# Designing a minibinder against a DUF4180 domain-containing protein

The target, a DUF4180 domain-containing protein from Sphingobacterium thalpophilum (possibly a single domain of it): MKIDILKLNDEHIAEVSGDGILLKDLEDGLQIMADCGGVQAYKAILYQENISPDFFELKTRLAGDILQKYTLYDFDIAIVGDFERYNSKSLNDFIFESNKRKKINFVATRDEAIRKLTRS

The starting design, a helical minibinder of 71 residues: MIKELFLDVIKDALFIFRNSPKPKRKFLEEAREIYEEAIGDEDEFTEEDLERAKKIMKKVMRLRKEEKENQ

The two are predicted to dock like this:
Amino acid sequence: MKIDILKLNDEHIAEVSGDGILLKDLEDGLQIMADCGGVQAYKAILYQENISPDFFELKTRLAGDILQKYTLYDFDIAIVGDFERYNSKSLNDFIFESNKRKKINFVATRDEAIRKLTRS
Amino acid sequence: MIKELFLDVIKDALFIFRNSPKPKRKFLEEAREIYEEAIGDEDEFTEEDLERAKKIMKKVMRLRKEEKENQ
Repeated sequence: MKIDILKLNDEHIAEVSGDGILLKDLEDGLQIMADCGGVQAYKAILYQENISPDFFELKTRLAGDILQKYTLYDFDIAIVGDFERYNSKSLNDFIFESNKRKKINFVATRDEAIRKLTRS
Repeated sequence: MIKELFLDVIKDALFIFRNSPKPKRKFLEEAREIYEEAIGDEDEFTEEDLERAKKIMKKVMRLRKEEKENQ
């Protein structure tokens, strides 16, 4: 797992990347948050390719559980990927509501991720 | 309810700190004692208790920064 730090508006944004799946369960979600916090970043950019497909299957409750934890600890993320390819009403509703609350943001590009995380 | 959230925060802090490269034993013992006292405490938990637990979590995350700088 590689963490690159972006320093914008007196905030640290962690860009998290790596080979393969970095986020497959709730323990990975806590570990990612802790590693980012260790470099004083409480906002992070994640990439869809590093996230287990189970996250995008709402019946697993992984996305909901992670959202609950990140909300509790004031950790904001943006996930960069292609979310138009999902043909699930429940997932699309979750994405829509998540983007309104700005704790987990689903965006198409890295530049949009940066804008979403810095406009507060 | 609030007690369950309090306990979840303390468990998360213990998980994160226990998985640190060089966890401070004294802090782990303090956090464990807080958890054990809360299990046996039948008093009502408040939002102030939850905020106290969140401060412990923030302290754990800051202590990870110190450990990373020493590596």

The site on the target had two parts. One ran along a helix from E27 to V39 and into a loop carrying Q40 and Y42. It included nonpolar L30, M33 and A34, polar Q31, acidic D35, and the glycines G37 and G38. The other was a helical patch made of K69, L72 and Y73.

All structures and binding outcomes described here were predicted by a computer model, and none was measured. Each candidate was made by mutating the running best, at first the starting design, and was then compared with it.

## The binder's first helix

Candidate 1 combined D8->K and D12->E in helix 1 with K65->E in helix 3, and was predicted to bind more weakly. The mutations reversed two charges and lengthened an acidic side chain. Neither this candidate nor the starting design could be placed reliably on the target, so no contact explained the loss.

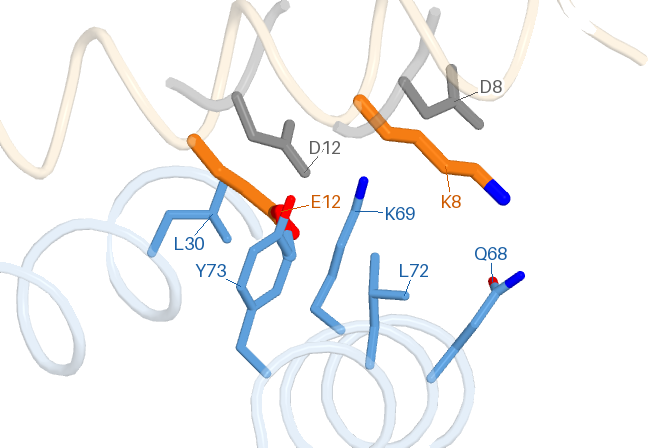
Binder mutations D12->E and D8->K, with old side chains in gray, new ones in orange, and target residues L30, Q68, K69, L72 and Y73 in blue. Here and below, any dashes link polar atoms that lie close in one sampled model; the discussion ignores those that don't recur across predictions.

In candidate 2, the helix 1 mutations D8->G, F15->A and N19->I were together predicted to be damaging. Glycine tends to destabilize a helix, and alanine offers far less surface than phenylalanine. Either might have mattered, but the binder's position remained uncertain.

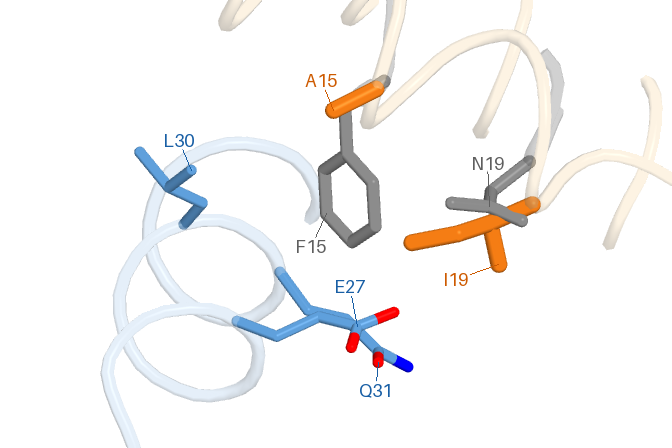
Binder mutations F15->A and N19->I, with target residues E27, L30 and Q31.

Candidate 3 carried V9->A and F15->I, and weaker binding was again predicted. Both helix 1 positions stayed nonpolar but became smaller. Less surface to bury was a possible cause, although there was no dependable model of the complex to check it against.

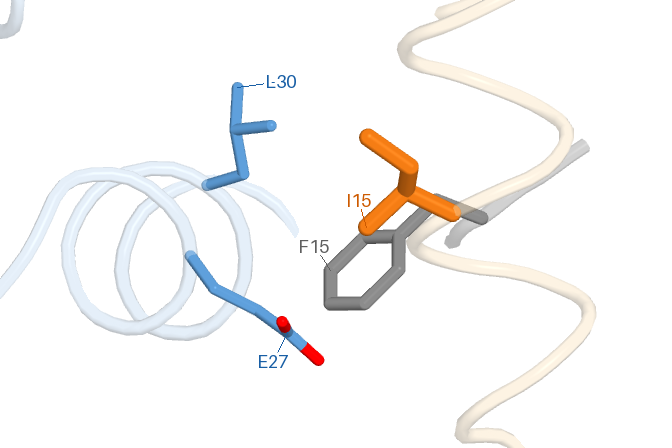
Binder mutation F15->I, with target residues E27 and L30.

With V9->A, F15->L and N19->S, candidate 4 was also predicted to bind more weakly. Leucine suits a helix better than isoleucine, yet this combination still left the binder without a well-defined placement. V9->A was shared with the previous candidate but was never tested alone. The starting design remained the running best.

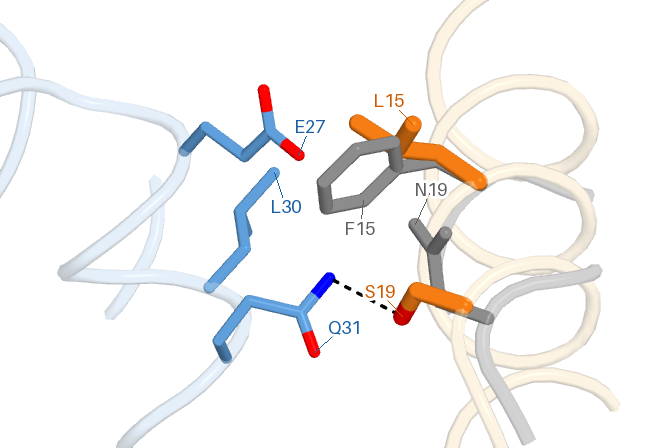
Binder mutations F15->L and N19->S, with target residues E27, L30 and Q31.

## The target helix from E27 to D35

Candidate 5 joined F15->K in helix 1 to R64->I and K68->Y in helix 3, a set predicted to be tolerated, with binding about unchanged. This time contacts could be read. Binder K15 lay against target E27, a reasonable neighbor for a positive side chain, while binder Y68 only grazed target D35 and I64 found no lasting partner. These mutations were not carried forward.

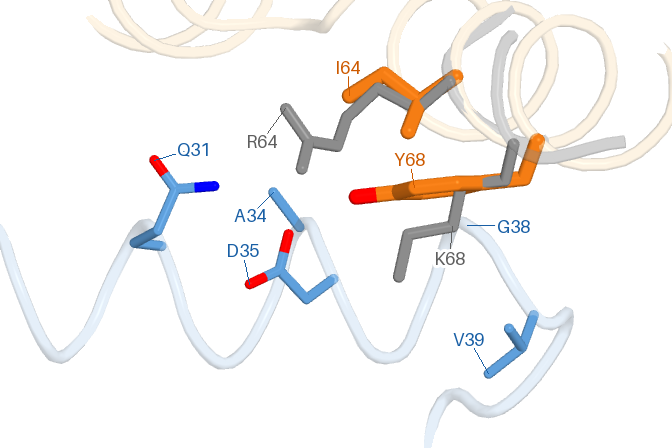
Binder mutations R64->I and K68->Y, with target residues Q31, A34, D35, G38 and V39.

Candidate 6 introduced I16->L and R18->K in helix 1 and was predicted to bind much more tightly. Where the starting design had no reliable placement, binder L16 now nestled against target L30, Q31 and A34. K18 made no consistent contact with the target.

Isoleucine branches next to the backbone, whereas leucine branches one carbon farther out, which may have suited both the binder's helix and this largely nonpolar patch. L16 was therefore the likelier contributor, though the pair was not separated. Both mutations were kept, and candidate 6 became the running best.

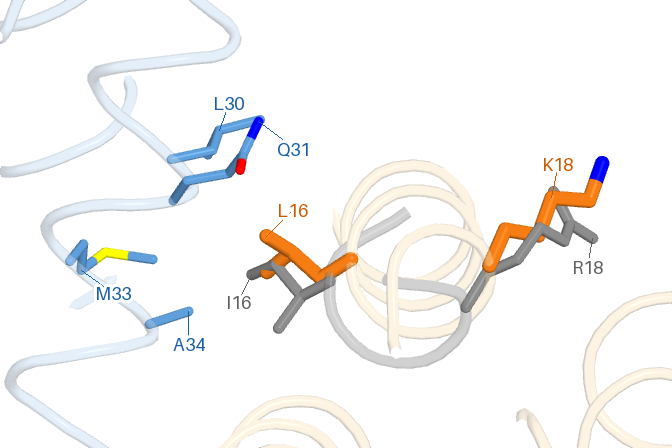
Binder mutations I16->L and R18->K, with target residues L30, Q31, M33 and A34.

## The binder's third helix

For candidate 7, L5->A in helix 1 with K58->G and M61->Y in helix 3 was predicted to be severely damaging. In the running best, binder L5 and K58 only brushed target L72 and Y42, respectively, while binder M61 rested on target M33, A34 and G37. After mutation, the binder lost its defined position. A rigid tyrosine ring may have fitted poorly where flexible methionine lay close to the target helix, and glycine may also have loosened helix 3.

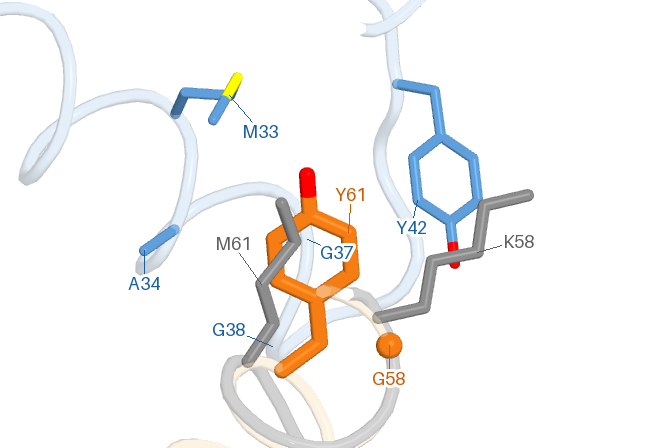
Binder mutations M61->Y and K58->G, with target residues M33, A34, G37, G38 and Y42.

Candidate 8, carrying M57->L, R64->M and K68->N in helix 3, was predicted to bind far more weakly. Binder M57 had leaned on target Y73, and binder R64 and K68 had formed salt bridges with target D35, with R64 also touching target A34. The candidate could not be placed with confidence.

Removing the positive charges beside D35 was one plausible cause. However, candidate 5 had lost the same charges without a net penalty, albeit from a design with no defined interface, and M57->L could also have been responsible.

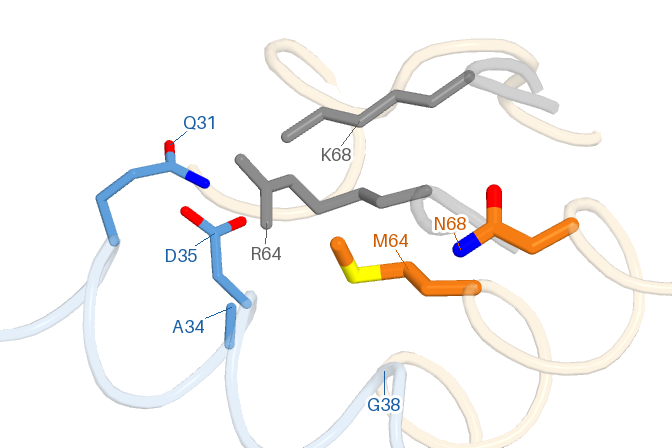
Binder mutations R64->M and K68->N, with target residues Q31, A34, D35 and G38.

L16->T, K54->L and M61->I made up candidate 9, for which much weaker binding was predicted. Binder K54 had lain against target L72 and hydrogen-bonded to its backbone, a bond that a leucine side chain cannot make. Binder L16 and M61, which had converged on target A34, both became residues that branch next to the backbone. Any of these changes could have disturbed the fit, and no reliable arrangement of the complex remained.

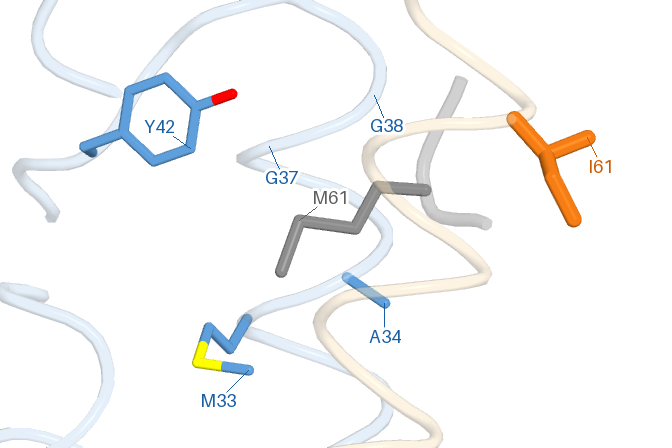
Binder mutation M61->I, laid onto the earlier design's pose, with target residues M33, A34, G37, G38 and Y42.

## The patch around target L30 and A34

Candidate 10 paired F15->W with L16->I in helix 1, and the pair was predicted to be strongly damaging. Binder W15 met target E27 and L30 as phenylalanine had, but I16 kept only target A34, losing L30 and Q31. In helix 3, binder M57 gained contact with target M33 and binder M61 with target Y42, while binder K65 left target V39. Poorer packing at position 16 was a reasonable explanation, although the bulkier tryptophan could not be excluded.

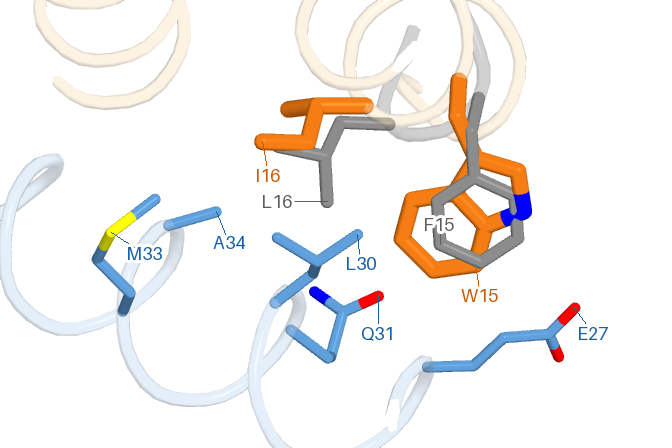
Binder mutations F15->W and L16->I, with target residues E27, L30, Q31, M33 and A34.

In candidate 11, L16->I came with E30->K in helix 2 and E51->K in helix 3, and the design was predicted to bind more weakly. Binder I16 reached target L30 and A34 but lost Q31, and binder M61 again picked up target Y42. Binder positions 30 and 51 had no stable target contact before or after, though their charge reversals could have acted indirectly. The result added to the evidence for leucine at position 16, and candidate 6 stayed the running best.

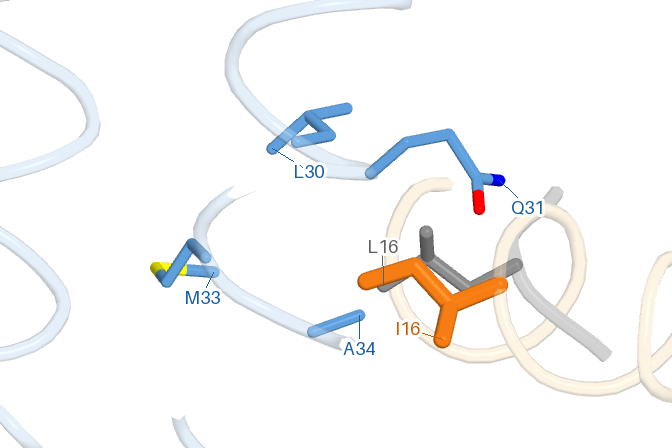
Binder mutation L16->I, with target residues L30, Q31, M33 and A34.

## The patch around target K69 and Y73

Candidate 12 contained D12->A, K54->R and M57->F, a combination predicted to be highly damaging. Binder D12 in helix 1 had linked both parts of the site, touching target L30 and Y73, forming a salt bridge with K69 and hydrogen-bonding to Y73. Alanine could supply neither polar interaction, and the binder's placement became uncertain. The larger side chains at binder positions 54 and 57 may also have crowded target L72 and Y73.

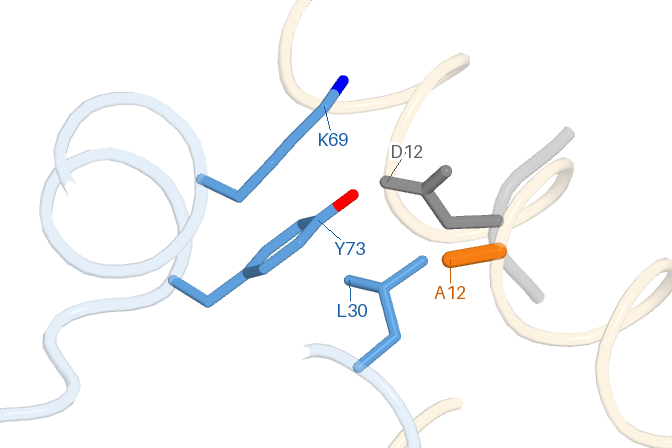
Binder mutation D12->A, with target residues L30, K69 and Y73.

Candidate 13 had a mutation in each helix, D8->E, A31->L and K65->R, and was predicted to bind far more tightly. Binder D8 had only skimmed target K69 and Y73, whereas E8 formed a salt bridge with K69 and lay against L72. Glutamate's extra methylene group probably supplied the reach.

Binder R65 covered target G38 and V39 as lysine had. Binder position 31 still had no regular contact with the target, although leucine might have helped the binder's own fold. All three mutations passed into the new running best.

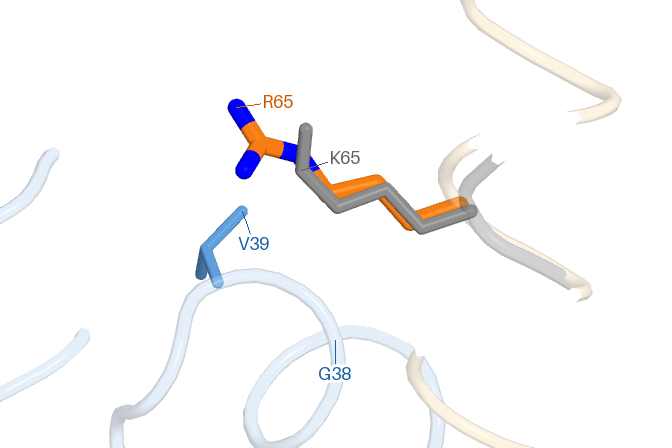
Binder mutation K65->R, with target residues G38 and V39.

## Helix 3 across target V39, L72 and G38

The mutations of candidate 14, E30->K and the reversal R65->K, were predicted to be tolerated, with no clear change in binding. Lysine retained the contacts with target G38 and V39, binder position 30 remained without a partner, and binder F15 lost its contact with target L30. This suggested that arginine at position 65 had not been the main source of the preceding gain. Candidate 13 remained the running best.

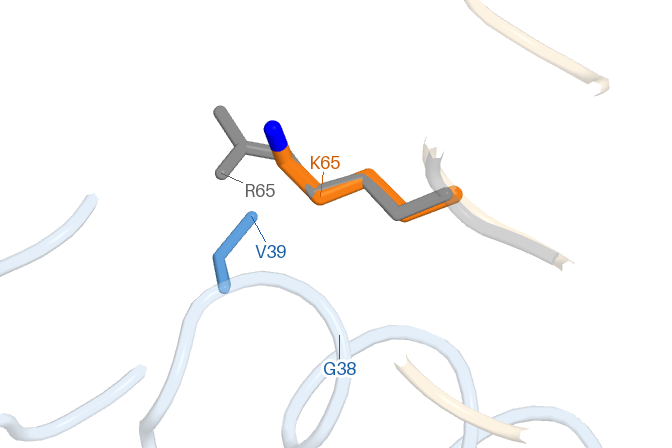
Binder mutation R65->K, with target residues G38 and V39.

Candidate 15 brought together F15->N, K54->W and M57->L, and was predicted to bind much more weakly. Binder F15 had rested against target E27 and L30, but the small, polar N15 held on to neither. Binder W54 touched target L72 and Y73 while giving up the hydrogen bond to the L72 backbone, and binder L57 still met Y73. The lost packing and hydrogen bond were plausible causes, as was a poorer fit of leucine, which candidate 8 had also carried at position 57.

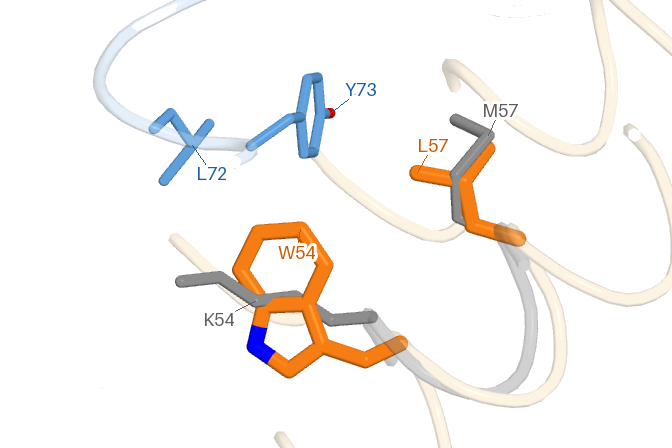
Binder mutations K54->W and M57->L, with target residues L72 and Y73.

In candidate 16, P21->Q in a loop accompanied E47->L and R62->L in helix 3, and the set was predicted to be advantageous. Binder R62 had made only glancing contact with target G38, whereas L62 settled against it. Glycine leaves the backbone exposed, and a nonpolar side chain may have covered that surface better.

Binder positions 21 and 47 had no persistent target contact in either design, but indirect effects remained possible. Binder F15 lost its contact with target L30 despite the overall gain. All three mutations were kept.

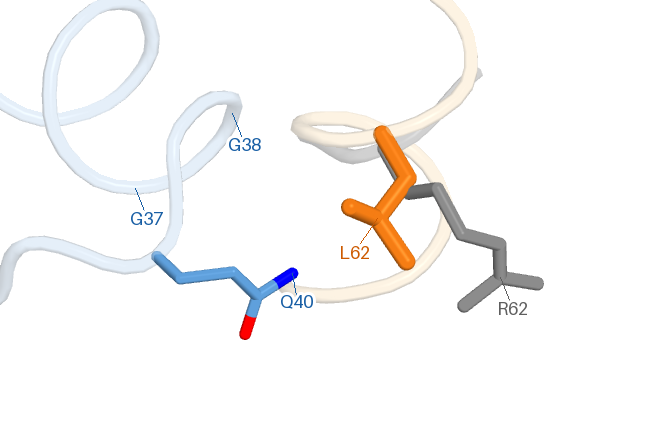
Binder mutation R62->L, with target residues G37, G38 and Q40.

## The whole interface

Candidate 16 was the best design overall. It had a confidently modelled interface and was predicted to bind far more tightly than the starting design. It carried D8->E, I16->L, R18->K, P21->Q, A31->L, E47->L, R62->L and K65->R.

Its sequence: MIKELFLEVIKDALFLFKNSQKPKRKFLEELREIYEEAIGDEDEFTLEDLERAKKIMKKVMLLRREEKENQ

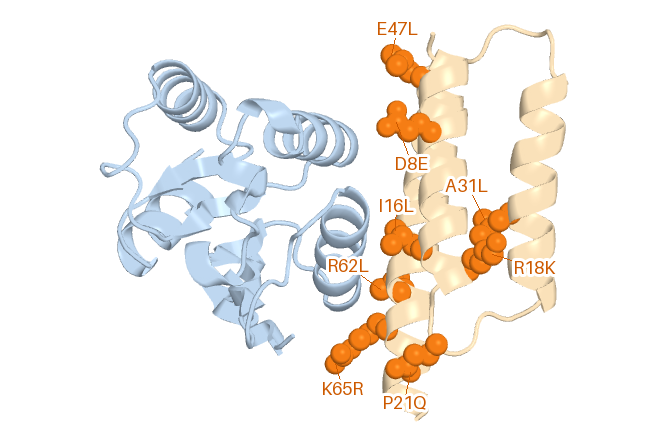
The final complex, with the target in pale blue, the binder in pale orange, and side chains that differ from the start as orange spheres.

On binder helix 1, the predictions favored acidic E8 and D12 beside target K69, with D12 also hydrogen-bonded to target Y73. Nonpolar residues completed that face: V9 against target L72 and Y73, F15 against target E27, and L16 against target L30, Q31 and A34.

On helix 3, they favored K54 as a hydrogen-bond donor to the backbone of target L72, flexible M57 against target Y73, and flexible M61 over target M33, A34 and G37. Binder K58 lay on target Y42, and nonpolar L62 on target G38. Either lysine or arginine served at position 65, while positive R64 and K68 paired with target D35.

The predictions disfavored combinations that put isoleucine or threonine at binder position 16, shrank F15, replaced D12, K54, M57 or M61, or introduced glycine into a helix. Because mutations always came in groups, these preferences for individual positions remained inferences.